The site on this DUF5753 domain-containing protein from Streptomyces poses a mixed chemical problem. A binder must satisfy the backbone hydrogen bonds of exposed strands and cover greasy helical surface, all among charged side chains. All structures and binding effects described here come from computation, not measurement.

Target sequence: MDRDERHDRSERAERLTRYLNELQERIDPRSLELLMRLLRELSTSPAVRGGTYELGMGPEEKELFTPALQAELLVLFGLLTSQDERVVVDLGDSPHAKGMKVLVPQERAGDPDFLHRHKQRVAAEAEQREQDRREVEAIARASGMEP

Starting minibinder, 75 residues: DDYRIRLYLFGANFNPKIAKILSKLIDFLSMWLKLQRIVKESGGKDSKEAIEALKKARRKIRKAFKKIQKLMKED

The two are predicted to dock like this:
Amino acid sequence: MDRDERHDRSERAERLTRYLNELQERIDPRSLELLMRLLRELSTSPAVRGGTYELGMGPEEKELFTPALQAELLVLFGLLTSQDERVVVDLGDSPHAKGMKVLVPQERAGDPDFLHRHKQRVAAEAEQREQDRREVEAIARASGMEP
Amino acid sequence: DDYRIRLYLFGANFNPKIAKILSKLIDFLSMWLKLQRIVKESGGKDSKEAIEALKKARRKIRKAFKKIQKLMKED
Repeated sequence: MDRDERHDRSERAERLTRYLNELQERIDPRSLELLMRLLRELSTSPAVRGGTYELGMGPEEKELFTPALQAELLVLFGLLTSQDERVVVDLGDSPHAKGMKVLVPQERAGDPDFLHRHKQRVAAEAEQREQDRREVEAIARASGMEP
Repeated sequence: DDYRIRLYLFGANFNPKIAKILSKLIDFLSMWLKLQRIVKESGGKDSKEAIEALKKARRKIRKAFKKIQKLMKED
């Protein structure tokens, strides 16, 4: 084990707890609770192994999930995973990607080829998901007795 | 109805073992934050039990975090 890696892990653990302690003082409890729920859902989602994560939110949670709170989520995620800092990129070009956010490494956020490939990947995943949904509906119709 | 938001996490590829421990770490963090709030709302007049629970939760957080980081390096 590299000495620099061991030191980095120990320092990040302390930064995580200090950051959360400070965050608890800065934001209201509902916003903090939302952040913790989102982190938990990200960690338990099958898509955590790669791809898109779909997170459900009610109207109140949508209002709480401001760009500022999104930035806090990115900091927490980076501290938890020891990965490079990430930024949120909005992919709202297509109907299926409207309102979709992508967490990308900060050094890649200005790379148009990188972002273009991810827009295409998101569109392809949305198309596949829609195709899967139609297949499930067709099976249900065939077994569920409606024309 | 419900607003759905989609996040794409490039390079955040965790096996199920890491994901399980990460979920536990987040649970410990949530419990730690709740205990801190309870202590704060009581006006700082806490029992020894609440203070010890805070210390125990923080120790569990540190151990879980280190275990996740070790497993991510091995994966």

The binder presents a strand, a loop and two helices. Every substitution is in the binder, and the residues it contacts are the target's. Each step is compared with the working design, the best so far.

Step 1 makes R6E and L22A. Strand residue R6 forms a salt bridge with target E54, and L22, in the first helix, rests on target S43 and L80. The variant is predicted to be a weaker hit and is dropped. It has no reliable pose, but like charges facing each other or a lost hydrophobic contact could be responsible.

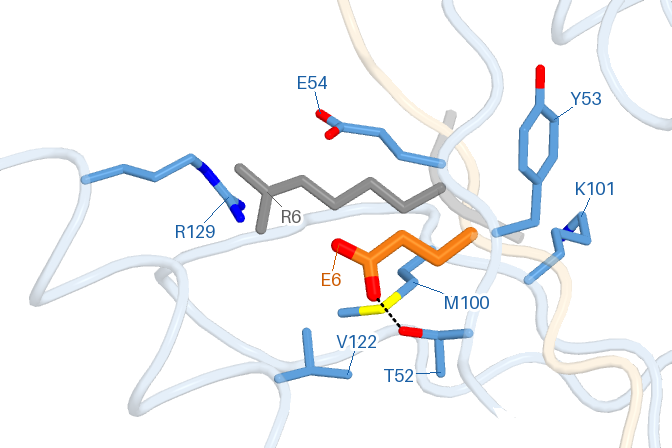
R6E near target T52, E54 and R129, with the old side chain gray, the new one orange and target residues blue. The close-ups each come from a single predicted structure, whose polar contacts are dashed; the text goes by what most predictions agree on, which may be fewer bonds.

Step 2 combines P16K, A19P and L33R in the first helix. P16 has no steady partner, A19 grazes target S43, and L33 lies against target Q24 and M36. The model gives a loss in affinity, so the start stands. No clear pose emerges; proline may disturb the helix, or arginine may suit a greasy contact poorly.

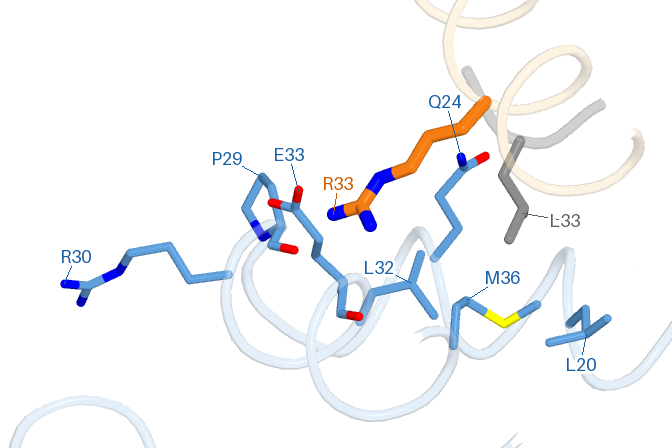
L33R laid onto the earlier pose, near target L20, Q24 and M36.

Step 3 tries G11L, I26E and L29Y. The loop backbone at G11 hydrogen-bonds to target Q83, while helical I26 meets target L39 and R40 and L29 meets target L20. This is probably a worse binder, by prediction, and is discarded. Its placement is uncertain, though burying glutamate beside a leucine could be costly.

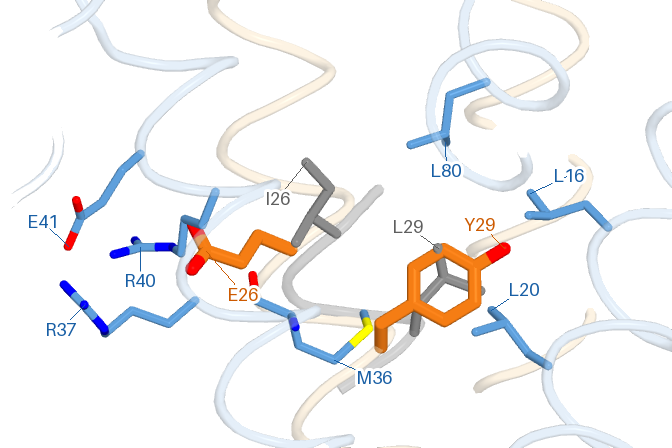
I26E and L29Y laid onto the earlier pose, near target L20, M36 and R40.

Step 4 pairs L29F, at that same leucine contact, with K73Y, which replaces a second-helix lysine bridging to target E5. The prediction is a weaker hit, and neither stays. With no dependable pose, a crowded ring at 29 and the lost charge both remain suspects.

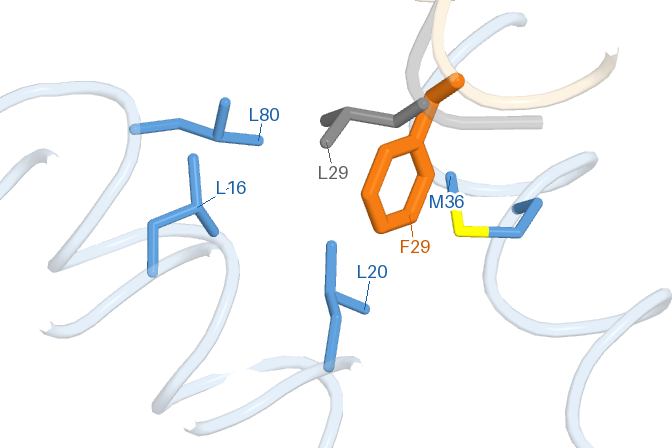
L29F laid onto the earlier pose, among target L16, L20, M36 and L80.

Step 5 makes A12E and S23N. Loop residue A12 sits on target F77, and helical S23 brushes target R40, S43 and T44. Affinity is computed to fall, leaving the working design unchanged. The pose is unresolved, but a carboxylate is plausibly a poor neighbor for an aromatic face.

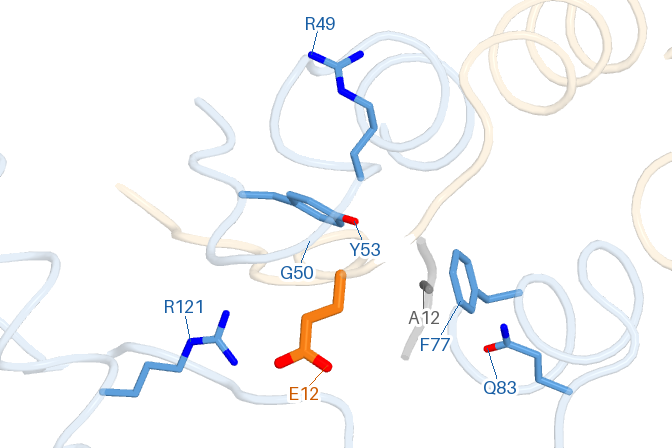
A12E laid onto the earlier pose, near target Y53 and F77.

Step 6 introduces Y8L and F65L. Strand residue Y8 touches target T52, V102 and H118 and hydrogen-bonds to target R121; F65, in the second helix, covers target A13, L16 and L80. The change is predicted to be neutral and is not adopted. L8 keeps much of the packing and gains a backbone bond to target L103, while L65 shifts to target L20. Neither ring appears essential.

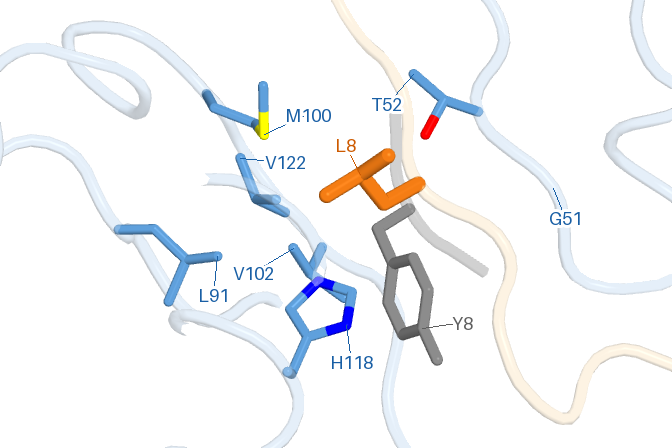
Y8L near target T52, V102 and H118.

Step 7 brings R6L, F10Y and K73A. R6 and K73 bridge to target E54 and E5, and loop residue F10 lies on target P105 and F114. The variant is expected to be a weaker hit and is set aside. It lacks a trustworthy pose; removing both salt bridges may matter, as may the added hydroxyl.

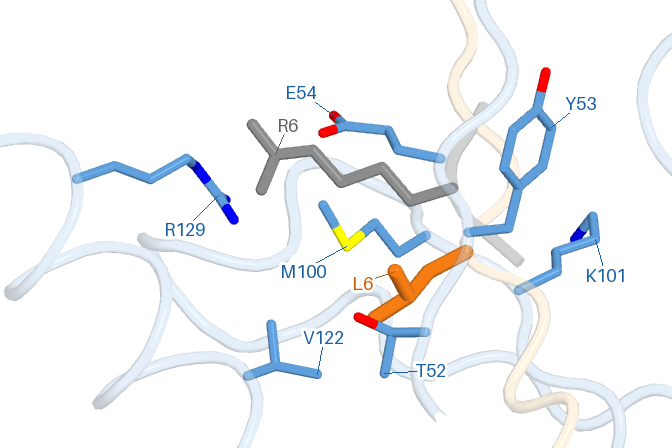
R6L near target T52, E54 and R129.

Step 8 makes Y3S and S23A. Y3 pairs with the backbone of target M57 and leans on target M57 and K62, while S23 only skims the target. The model gives a gain in affinity, and both enter the working design. S3 keeps the backbone bond, and A23 still makes little contact. Contacts do not explain the gain, though alanine may steady the helix.

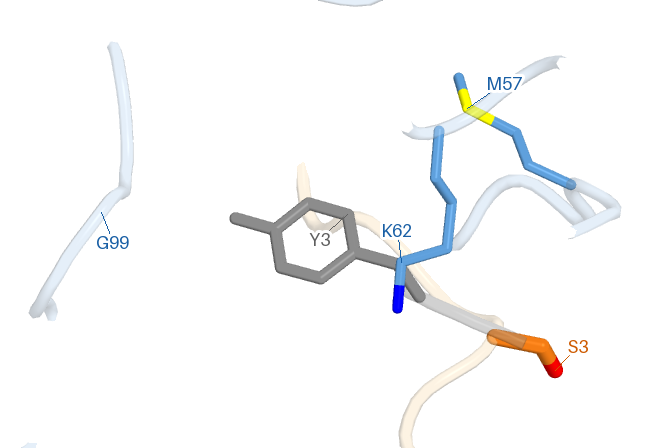
Y3S near target M57 and K62.

Step 9 tries D2N and K73R. D2, just before the strand, has a backbone hydrogen bond with target K62, and K73 now only grazes target E5. This is probably neutral, the model suggests, and is not kept. N2 loses its bond, while R73 bridges to target E5 but sits near positive target R9, so the effects may cancel.

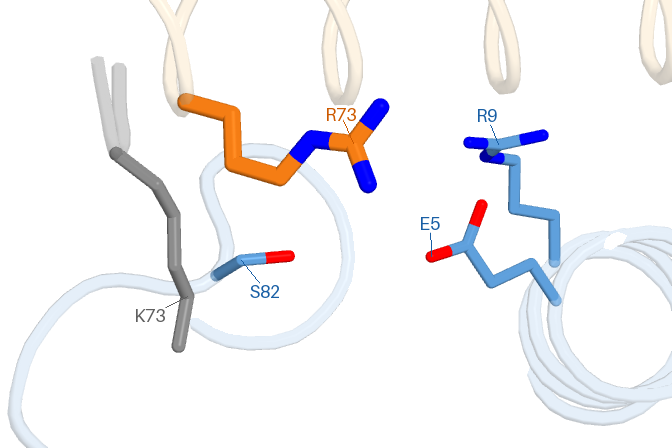
K73R near target E5 and R9.

Step 10 enlarges two alanines with A12V and A19R. A12 rests on target F77, and A19 scarcely reaches target S43. The variant is predicted to be a stronger hit, and both carry forward. V12 keeps the ring contact and adds a backbone bond to target Y53; R19 lies along target S43 and bonds to the backbone of target S45. Either added reach could supply the gain.

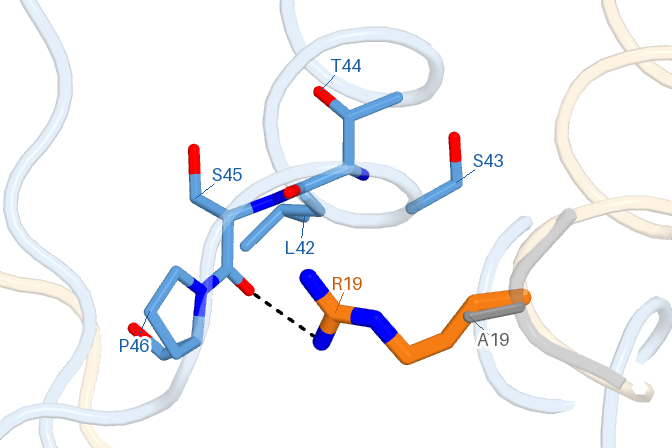
A19R near target S43, T44 and S45.

Step 11 combines R4L, I26V and L29M. R4 bridges from the strand to target E54, I26 contacts target L39 and R40, and L29 contacts target L16 and L20. Computed affinity is about unchanged, so none is retained. L4 loses the bridge, V26 keeps both partners, and M29 reaches target L20, M36 and L80. Flexible methionine may fit where rings do not.

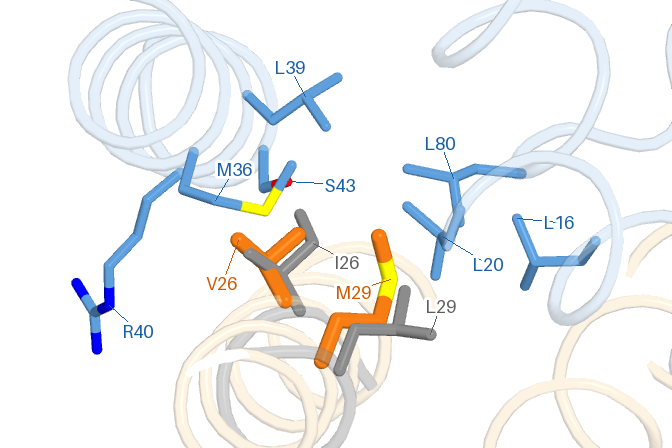
L29M and I26V near target L20, M36, L39 and L80.

Step 12 makes L7Y, L22A and L33S. Strand residue L7 nestles against target L42 and L55, L22 against target L80, and L33 against target L20, L32 and M36. The prediction is a far worse binder, which is dropped. No credible pose remains. Disturbing three hydrophobic contacts together is the likely cause, but their shares cannot be separated.

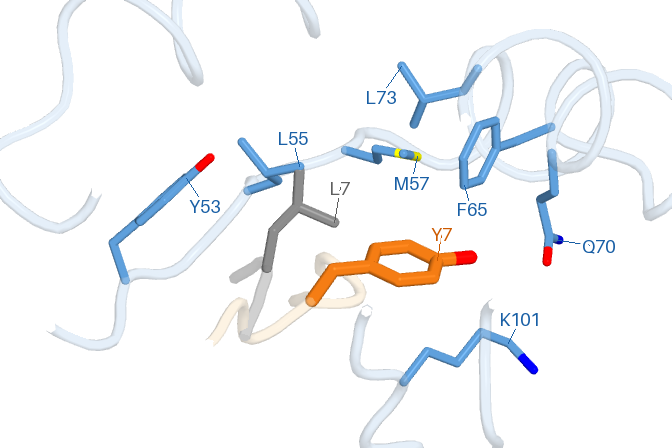
L7Y near target Y53, L55 and L73.

Step 13 pairs R19L with A23Q. R19 hydrogen-bonds to the backbone of target S45, and A23 lightly touches target R40, S43 and T44. The variant is modelled as a weaker hit, so R19 and A23 stay. L19 still meets target S43 but cannot make the side-chain bond, and Q23's new bond to the target S43 backbone apparently does not compensate.

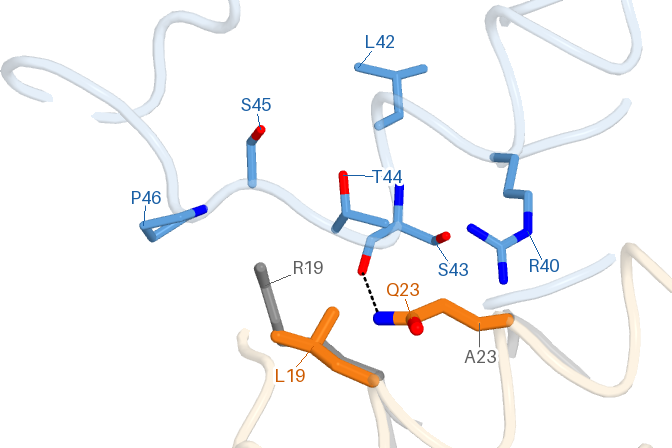
R19L and A23Q near target S43, T44 and S45.

Step 14 introduces D2W, F14M and Q69D. D2 bonds to target K62, loop residue F14 covers target F77 and T81, and second-helix Q69 touches target R9 and bonds to the target L80 backbone. Predicted affinity rises, and all three are adopted. W2 spreads over target G56, M57 and G58, M14 keeps target F77, and D69 bridges to target R12. Added surface and charge pairing are both plausible contributors.

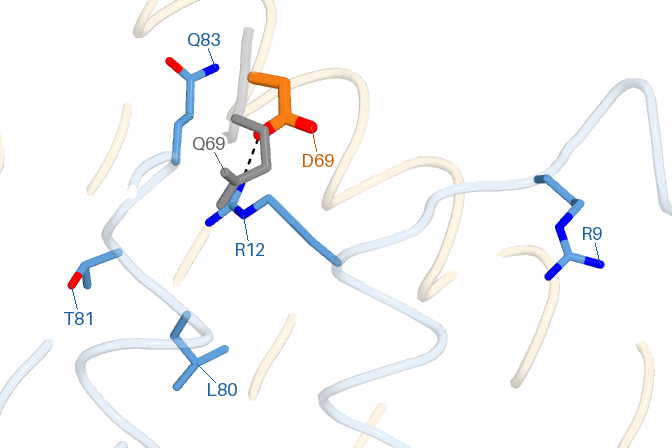
Q69D near target R9, R12 and Q83.

Step 15 makes D1S, L9A and R37Q. Terminal D1 grazes target G58, helical R37 grazes target Q24, and loop residue L9 packs against target Y53, L74 and F77. By prediction this is probably a better binder, and it becomes the working design. S1 and Q37 remain peripheral, while A9 trades target L74 for L103. The smaller residue may help the strand settle, since I5 and R4 regain contacts with target L55 and E54.

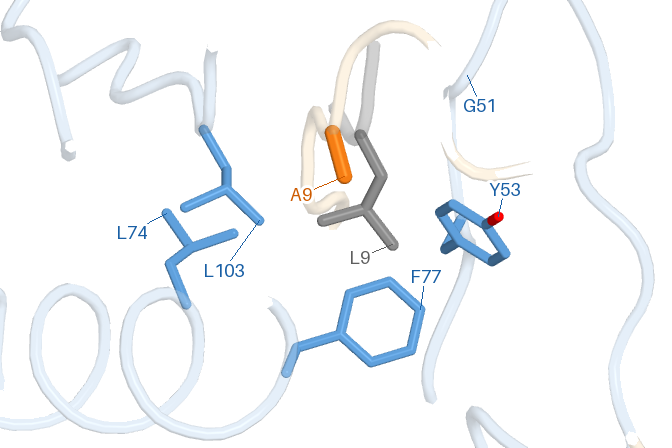
L9A near target Y53, L74, F77 and L103.

Step 16 tries Y8W, A23Q and M72H. Y8 lies on target T52, V102 and V122, A23 on target R40, and second-helix M72 on target T81 and Q83. The computed result is a comparable hit, which is not kept. W8 has the same partners, Q23 bonds to the target S43 backbone, and H72 loses most of its contact. Position 8 again looks tolerant, and glutamine at 23 is not necessarily harmful.

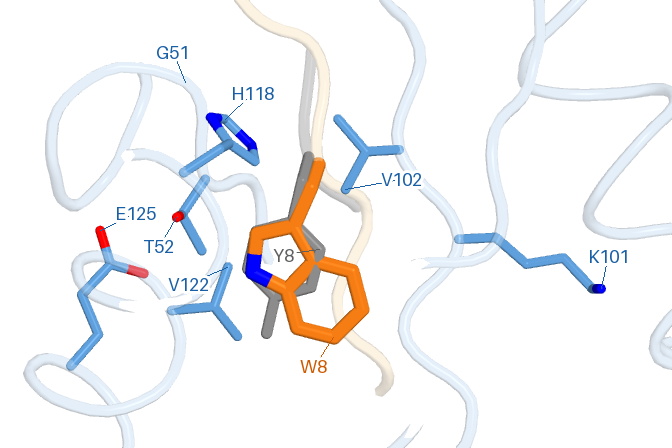
Y8W near target T52, V102 and V122.

Step 17 combines L7D, V12L and K66I. L7 sits among target L42, L55, L73 and L74, V12 touches target F77 and T81, and second-helix K66 bridges to target D8. The model gives a loss in affinity, and the variant is discarded. The binder shifts, D7 and L12 lose steady contact, I66 touches target D8 without a bridge, and S3 unpairs from target M57. Charge in the leucine pocket is a likely cause, though not an isolated one.

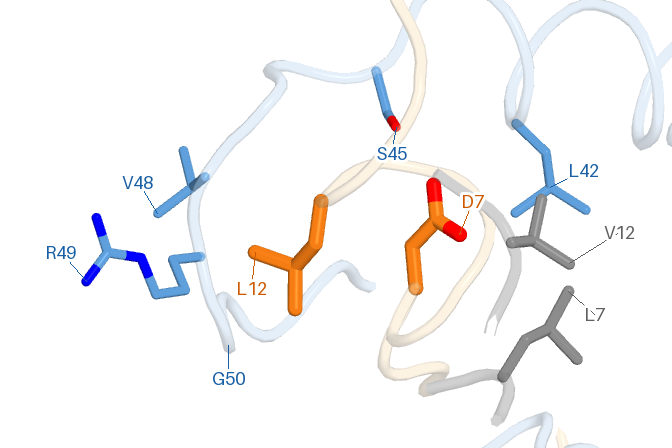
L7D and V12L, with the old binder laid onto the new pose, near target L42, V48 and R49.

The best design is the one from step 15, predicted to bind far better than the start, with a confidently modelled interface. It carries D1S, D2W, Y3S, L9A, A12V, F14M, A19R, S23A, R37Q and Q69D.

Final sequence: SWSRIRLYAFGVNMNPKIRKILAKLIDFLSMWLKLQQIVKESGGKDSKEAIEALKKARRKIRKAFKKIDKLMKED

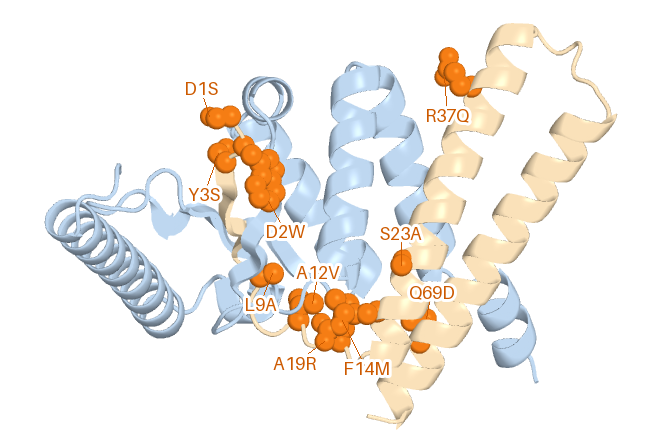
The final complex, with the target pale blue, the binder pale orange and the changed side chains as orange spheres.

The predictions favor a binder strand whose backbone pairs with target M57, L55 and Y53, with I5 and L7 supplying aliphatic packing and R6 facing target E54. Position 8 accepts hydrophobic side chains of several sizes. Small nonpolar residues at 9 and 12 suit target F77. On the first helix, the predictions favor nonaromatic hydrophobes at 22, 26, 29 and 33, against target L20, M36, L39 and L80. Around this core, they favor tryptophan at 2, arginine at 19 and aspartate at 69 opposite target R12.

Because the substitutions came in groups, the cautions are inferences: avoid charge at 7, 12, 26 and 33, rings at 7 and 29, shrinking 22 or 33, and removing the positive charge at 6.